Nanobody mutations against an ArsR family transcriptional regulator

The target is an ArsR family transcriptional regulator from Carnobacterium.

Target sequence (possibly a single domain): MEQDYKVYAKALKVLSDETRLKIIDLLGDGELCACDLLREFSITQPTLSYHMKTLCDSGLVVSRKDGSMVKYTIDHESLNALKTFFKHMSSGMPV

Starting nanobody: QVQLVESGGGLVQPGRSLRLSCAASGYDDDILNMAWYRQAPGKQRELVASINLFAKTNYADSVKGRFTISRDNGKNTVYLQMNSLKPEDTAVYYCNVNRDGYWGQGTQVTVSS

In silico complex, binder last:
């Protein structure tokens, strides 16, 4: 559990954005395209693209091209790593 | 200033191994994705391998089973272990972070008898 703090801190920093948190929440119900996501926010397409790039570079989201569309899903393995980290802390050992 | 410093290239015989490393520095943002690309003379630069923050990897089909990407998050360093090298692996190898447009000088790998 000790050597992963840099990974978790970087992942939490990626999630420490209101827009990216909402994106993750929306993807919890399944795969969405960029157009679906764009409808949920008052942001520009370049701004959404920046958020999606950050999420994909972290590995929390996976993209795939479907014709002229890009579609996004949560990478559940990566998100589960964060869940397990938080669960470990909360199962805890209060001082 | 962003710096990417590749090392570990060389001239080797077919079937031998090399280990590449790349140190990244000067990034304002956190380094999330790390990758190796290669470019042979007269060809386009191609993705060889990538590794995300959670150590999930992707490989080009031509290198699967022979190459292994890894990273050291404490040093912002990415590695490429290249086993069973073939002449077609001859190229300049470049590392990249966060799929950004910054590139280092690369390191030459030449596989030849």
């Amino acid at each position: 559990m000790e050597q992963d703090y840099k990974v978790y801190a970087k992942a939490l920093k990626v999630l420490s954005d209101e827009t990216r948190l909402k994106i993750i929440d929306l993807l919890g119900d399944g795969e969405l395209c960029a157009c679906d996501l764009l409808r949920e926010f008052s942001i520009t397409q370049p701004t959404l693209s920046y958020h999606m790039k950050t999420l994909c570079d972290s590995g929390l989201v996976v993209s795939r091209k479907d014709g002229s569309m890009v579609k996004y899903t949560i990478d559940h393995e990566s998100l589960n790593a964060l869940k397990t980290f938080f669960k470990h802390m909360s199962s805890g050992m209060p001082v | 200033q962003v710096q990417l410093v590749e090392s570990g290239g060389g001239l080797v015989q077919p079937g031998r191994s090399l280990r590449l490393s790349c140190a990244a520095s000067g990034y304002d943002d956190d380094i999330l994705n790390m990758a190796w690309y290669r470019q042979a003379p007269g060809k386009q630069r191609e993705l060889v391998a990538s590794i995300n923050l959670f150590a999930k990897t992707n490989y080009a089909d031509s290198v699967k089973g022979r190459f292994t990407i890894s990273r050291d998050n404490g040093k912002n360093t990415v590695y490429l272990q290249m086993n069973s090298l073939k002449p077609e692996d001859t190229a300049v190898y470049y590392c990249n972070v966060n799929r950004d447009g910054y590139w280092g000088q690369g390191t030459q790998v030449t596989v030849s008898s």

Every complex here is a computed model, and every binding outcome is a prediction rather than a measurement.

1. F54L+N98L+R99L is predicted to be very damaging relative to the starting design. Originally, CDR2 Phe54 rests on a largely nonpolar target patch of Val7, Ala11, Leu60, Ser78, Ala81 and Leu82. In CDR3, the Asn98 backbone hydrogen-bonds to target Lys53, and Arg99 pairs with target Asp57. The mutant cannot be placed reliably, perhaps because it gives up both an aromatic ring and a charge pair.

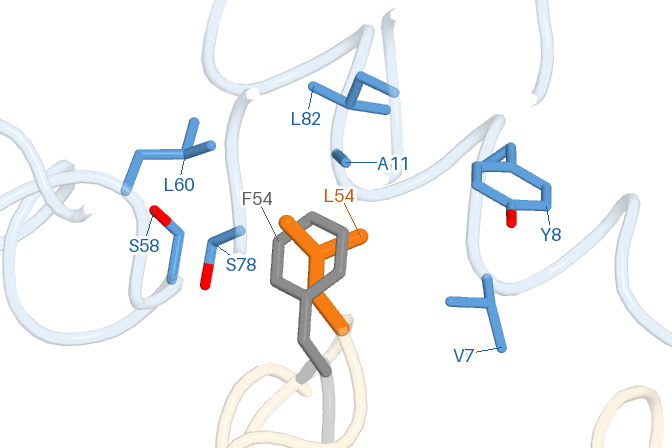
F54L among target Val7, Leu60, Ser78 and Leu82, with the old side chain gray, the new one orange and target residues blue. The close-ups each come from a single predicted structure, whose polar contacts are dashed; the text counts only contacts that most of the models share.

2. L32T+F54L is far inferior to the starting design by the score. CDR1 Leu32 normally lies against target Val14, Asp57 and Ser58. Threonine is shorter and more polar, and leucine offers less surface than Phe54, so thinner packing in both loops may explain why no dependable complex emerges.

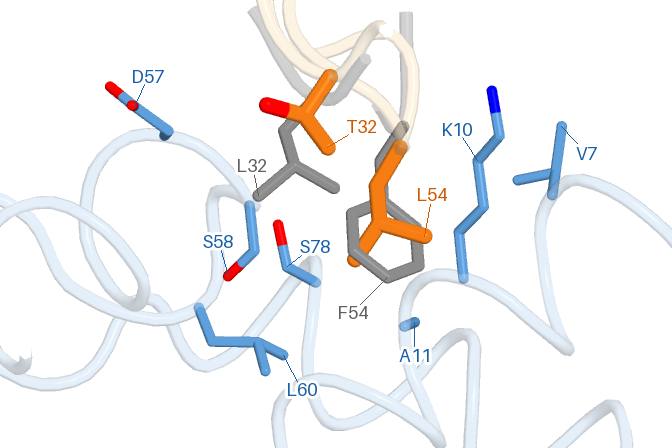
F54L and L32T near target Val7, Lys10, Asp57, Ser58 and Leu60.

3. L32M+N52Y+L53S is also predicted to be severely damaging. In the starting CDR2, Asn52 touches target Gly59, while Leu53 covers target Val7, Lys10, Ala11 and Ser58. Tyrosine could crowd the former spot and serine underfill the latter, but the mutant's position is too uncertain to check.

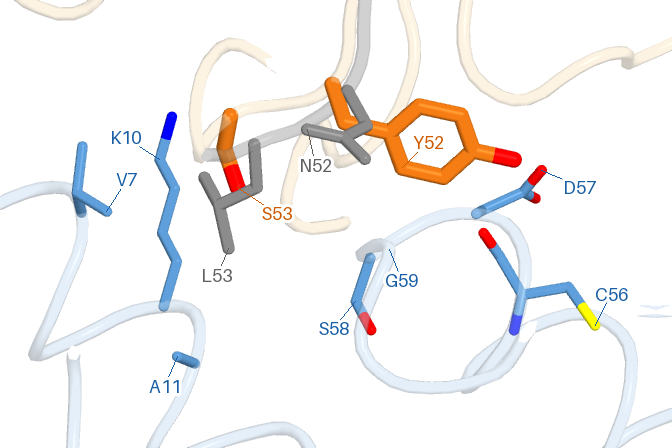
N52Y and L53S overlaid on the earlier design's pose, near target Val7, Lys10, Ala11 and Gly59.

4. L53I+R99I is predicted to be advantageous and becomes the running best. Ile53 still contacts target Val7, Lys10 and Ala11, though no longer Ser58. Ile99 trades the salt bridge with target Asp57 for packing against it, and its backbone hydrogen-bonds to target Lys53 and Asp57. CDR1 contacts shift too: binder Asp28 gains a salt bridge to target Lys6, and binder Asp29 takes over from Asp30 at target Lys13. Either mutation could be responsible for the gain.

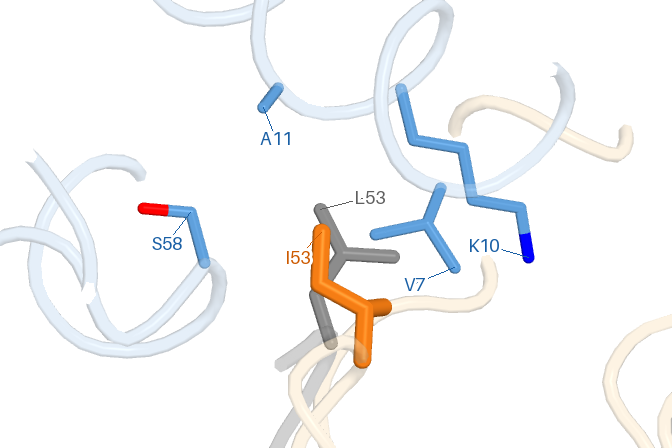
L53I beside target Val7, Lys10, Ala11 and Ser58.

5. By the score, I31D+I99R is inferior to the running best, mutant 4. Asp31 forms a salt bridge with target Lys10 in place of Ile31's backbone hydrogen bond, and Arg99 pairs with target Asp57 again. However, binder Asn33 loses its backbone bond to that aspartate, and binder Asp28 releases target Lys6. The added charge pairs apparently do not repay what they displace.

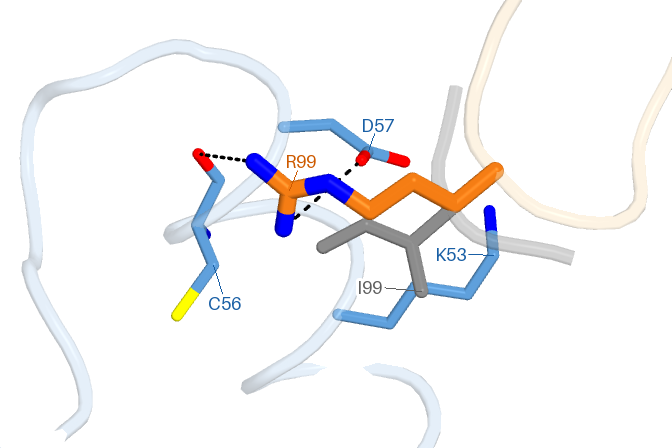
I99R beside target Lys53, Cys56 and Asp57.

6. L32Q+N52D+F54Y+I99L is predicted to be heavily damaging, with no trustworthy binding orientation. It adds polarity where binder Leu32 meets target Lys10, Asp57 and Ser58, a charge beside target Gly59, and a hydroxyl on the ring facing the nonpolar patch. Burying those groups without partners would be costly, although the change at binder position 99 may also matter.

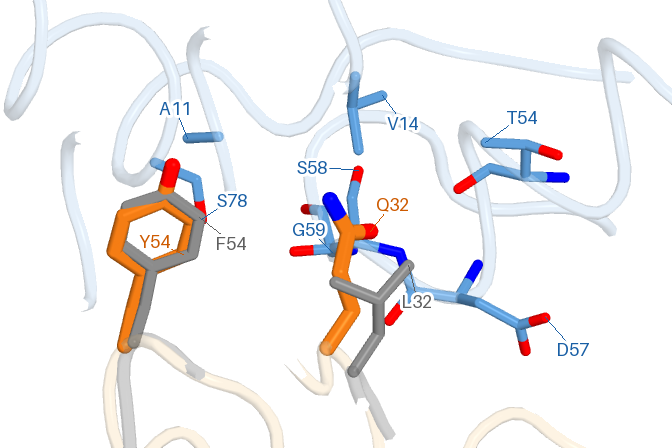
F54Y and L32Q overlaid on the earlier design's pose, near target Ala11, Val14, Asp57, Ser58 and Ser78.

7. D28E+D29V+L32W comes out far inferior by the score, and its placement is unresolved. Valine cannot keep Asp29's salt bridge to target Lys13, and glutamate lengthens the side chain that reaches target Lys6 and Lys10. Tryptophan may also be too bulky for the space Leu32 occupies.

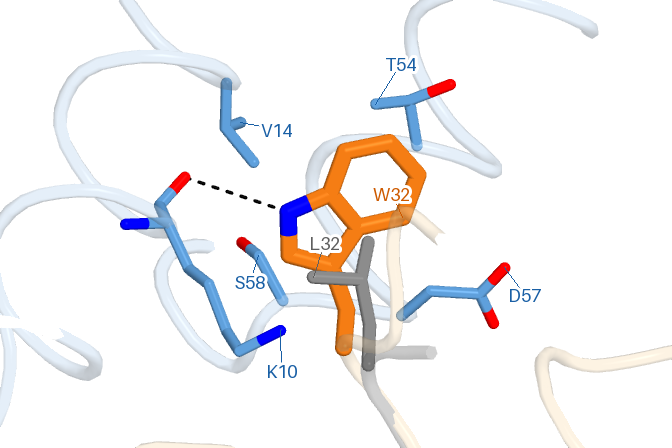
L32W among target Lys10, Val14, Thr54, Asp57 and Ser58.

8. D29I+I31E is predicted to be strongly damaging. The binder again gives up its acidic partner for target Lys13, while gaining an acid at position 31, whose backbone had bonded to target Lys10. The new charge may be no substitute for the old one, but there is no reliable geometry to confirm this.

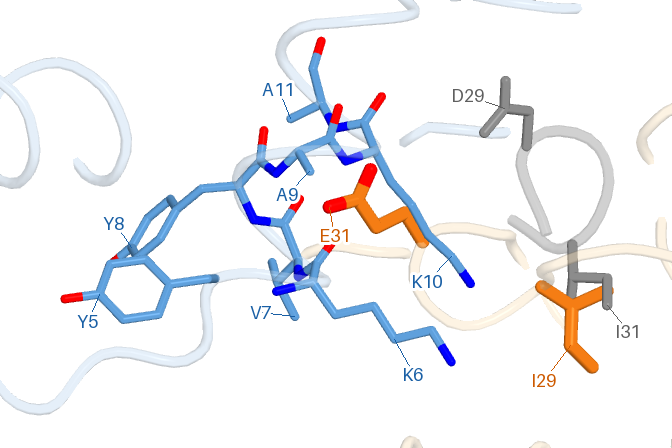
I31E and D29I overlaid on the earlier design's pose, along target residues Tyr5 to Ala11.

9. D28E+D29F+I31F+K56R is much inferior to mutant 4 by the score and yields no convincing complex. It puts aromatic rings into a loop facing target Lys6, Lys10 and Lys13, plausibly spoiling the charge match. Arginine could in principle preserve binder Lys56's salt bridge with target Asp75, but its effect cannot be separated here.

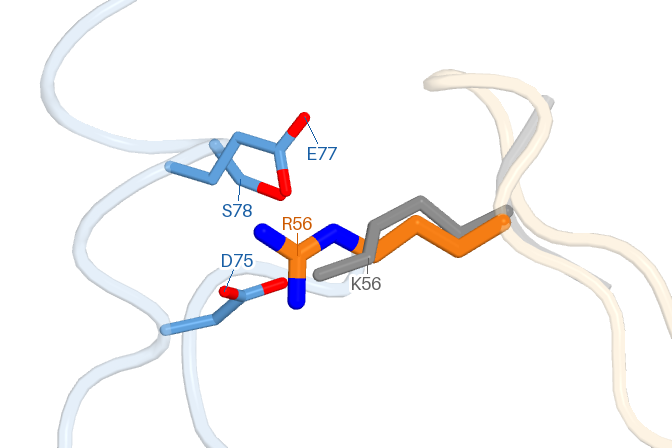
K56R overlaid on the earlier design's pose, near target Asp75, Glu77 and Ser78.

10. L32S+K56I is predicted to be very damaging. Serine has little of the surface that Leu32 lays against target Lys10, Asp57 and Ser58, and isoleucine cannot form a salt bridge with target Asp75. Either loss could be why the model finds no clear seat for the nanobody.

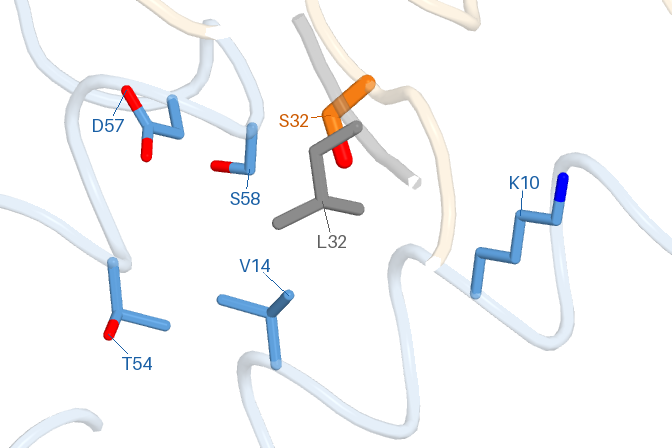
L32S among target Lys10, Val14, Thr54, Asp57 and Ser58.

11. D28R+L32K+N52G+F54W is far inferior by the score, with no credible docking arrangement. Arg28 and Lys32 bring positive charge to positions that contacted target Lys10, so repulsion is a reasonable suspicion. Glycine also removes the side chain beside target Gly59. Against that background, little can be learned about Trp54.

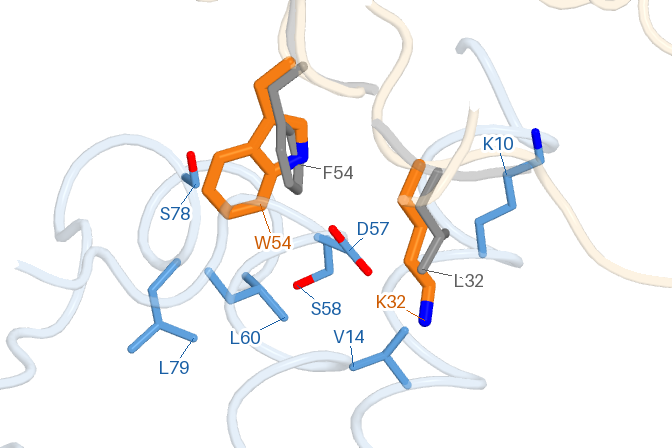
F54W and L32K overlaid on the earlier design's pose, near target Lys10, Val14, Asp57, Leu60 and Ser78.

12. D28Y+F54E+K56R is predicted to be severely damaging, and its contacts cannot be assigned. Glutamate puts a charge where Phe54 met target Val7, Leu60, Ser78 and Ala81, probably a poor place for a carboxylate to shed its water. Tyrosine meanwhile removes the acid that paired with target Lys6 and Lys10.

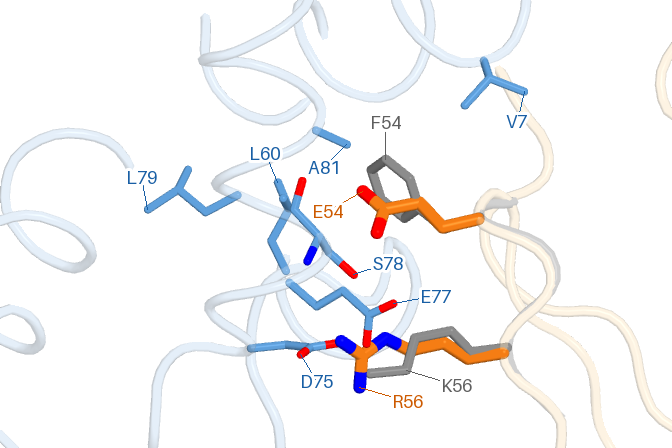
F54E and K56R overlaid on the earlier design's pose, near target Val7, Leu60, Asp75, Glu77 and Ala81.

13. I31L+I53V+F54W+K56R is far inferior by the score, so mutant 4 stays the running best. Trp54 reaches further across the nonpolar patch, including target Tyr8, Ala11 and Leu82, and hydrogen-bonds to the target Ser58 backbone. Arg56 keeps target Asp75 and adds Glu77 and Ser78, while Leu31 retains the backbone bond to target Lys10. On the other hand, Val53 touches only target Val7, and the salt bridge and backbone bond from binder Asp28 and Asn33 to target Lys6 and Asp57, respectively, disappear. Those losses may matter, but the contacts do not readily explain so large a drop.

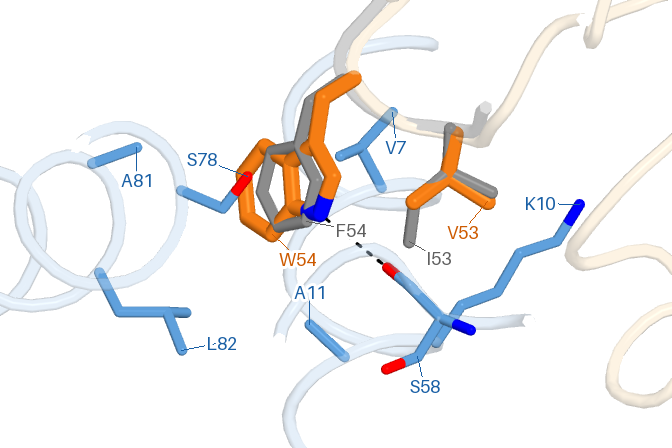
F54W and I53V among target Val7, Lys10, Ala11, Ser58, Ala81 and Leu82.

14. I31Q+N33H is predicted to be damaging. Gln31 keeps the backbone hydrogen bond to target Lys10. His33 still leans on target Asp57 but lacks Asn33's backbone bond to it, and binder Asp28 loses target Lys6. The mutant seems to shed polar contacts without getting anything back.

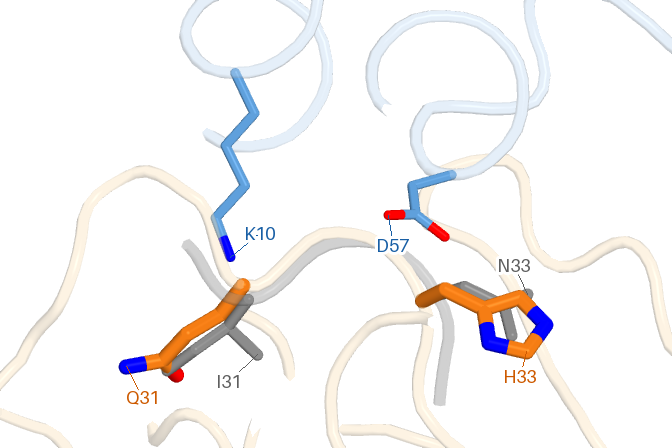
N33H and I31Q beside target Lys10 and Asp57.

15. I31E+N33R+F54W+I99T is superior by the score and replaces mutant 4 as the running best. Trp54 gives up target Leu60 but adds Ala11, Gly59 and Leu82. It also hydrogen-bonds to the target Ser58 backbone, which a phenyl ring cannot do. Thr99 keeps a backbone bond to target Asp57, adds another through its hydroxyl, and rests against target Lys53. Glu31 gains a salt bridge to target Lys10 while retaining its backbone bond, and Arg33 only packs against target Asp57. Trp54 and Glu31 both appeared in much poorer mutants, so the benefit probably depends on the combination.

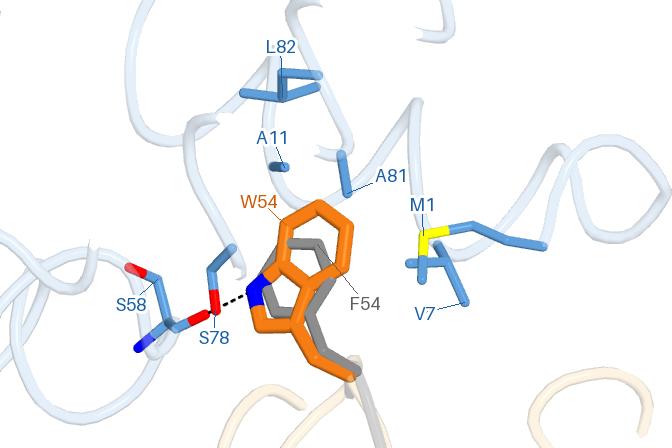
F54W among target Met1, Val7, Ala11, Ser58, Ser78, Ala81 and Leu82.

16. E31I+N58D+G101E is predicted to be advantageous over mutant 15 and is carried forward. Gly101 had no persistent target contact, whereas Glu101 lies against target Lys53 and takes over the salt bridge from binder Asp100. Restoring Ile31 drops the charge pair with target Lys10 but keeps the backbone bond, and binder Asp28 gains its own backbone bond to that lysine. Binder position 58 makes no lasting contact before or after. Glu101 is a plausible contributor, though it is not tested alone.

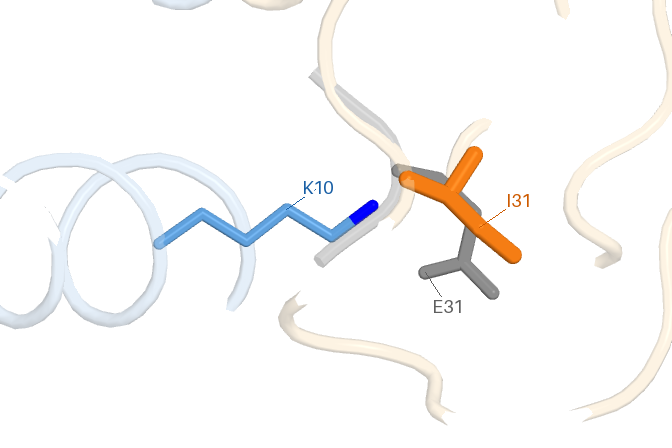
E31I beside target Lys10.

The overall best is mutant 16, which carries N33R+L53I+F54W+N58D+R99T+G101E relative to the start. It is far superior to the starting design by the score, and its interface is modelled with confidence.

Final nanobody: QVQLVESGGGLVQPGRSLRLSCAASGYDDDILRMAWYRQAPGKQRELVASINIWAKTDYADSVKGRFTISRDNGKNTVYLQMNSLKPEDTAVYYCNVNTDEYWGQGTQVTVSS

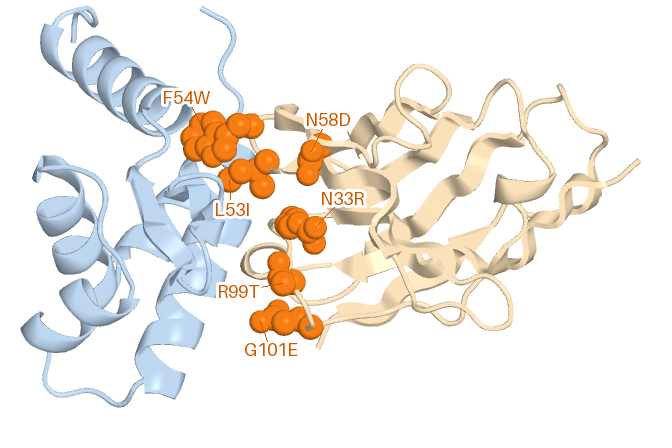
The whole final complex, with the target pale blue, the binder pale orange and side chains that differ from the start as orange spheres.

Against this target, the predictions favor a hydrophobic center bordered by matched charges. Binder position 54 suits a large aromatic, with tryptophan covering the target patch around Val7, Ala11, Ala81 and Leu82 and bonding to the Ser58 backbone. Beside it, the favored side chains are aliphatic: Ile53 against target Val7 and Lys10, and Leu32 against target Lys10, Val14, Asp57 and Ser58.

Around that center, the models favor binder Asp29 opposite target Lys13, binder Glu101 opposite target Lys53, and binder Lys56 opposite target Asp75. Not every charge needs a salt bridge. Target Lys10 takes backbone hydrogen bonds from binder Asp28 and Ile31, while target Asp57 is served by a small hydrogen-bonding side chain, binder Thr99, plus packing from binder Arg33.

The predictions argue against shrinking or charging the central side chains, and against replacing the acids at binder positions 28 and 29 with hydrophobic or basic residues. Every mutant that alters binder Asp28, Asp29, Leu32, Asn52 or Lys56 fares much worse. Those mutations always come with others, so keeping these residues is a sensible default rather than a demonstrated requirement.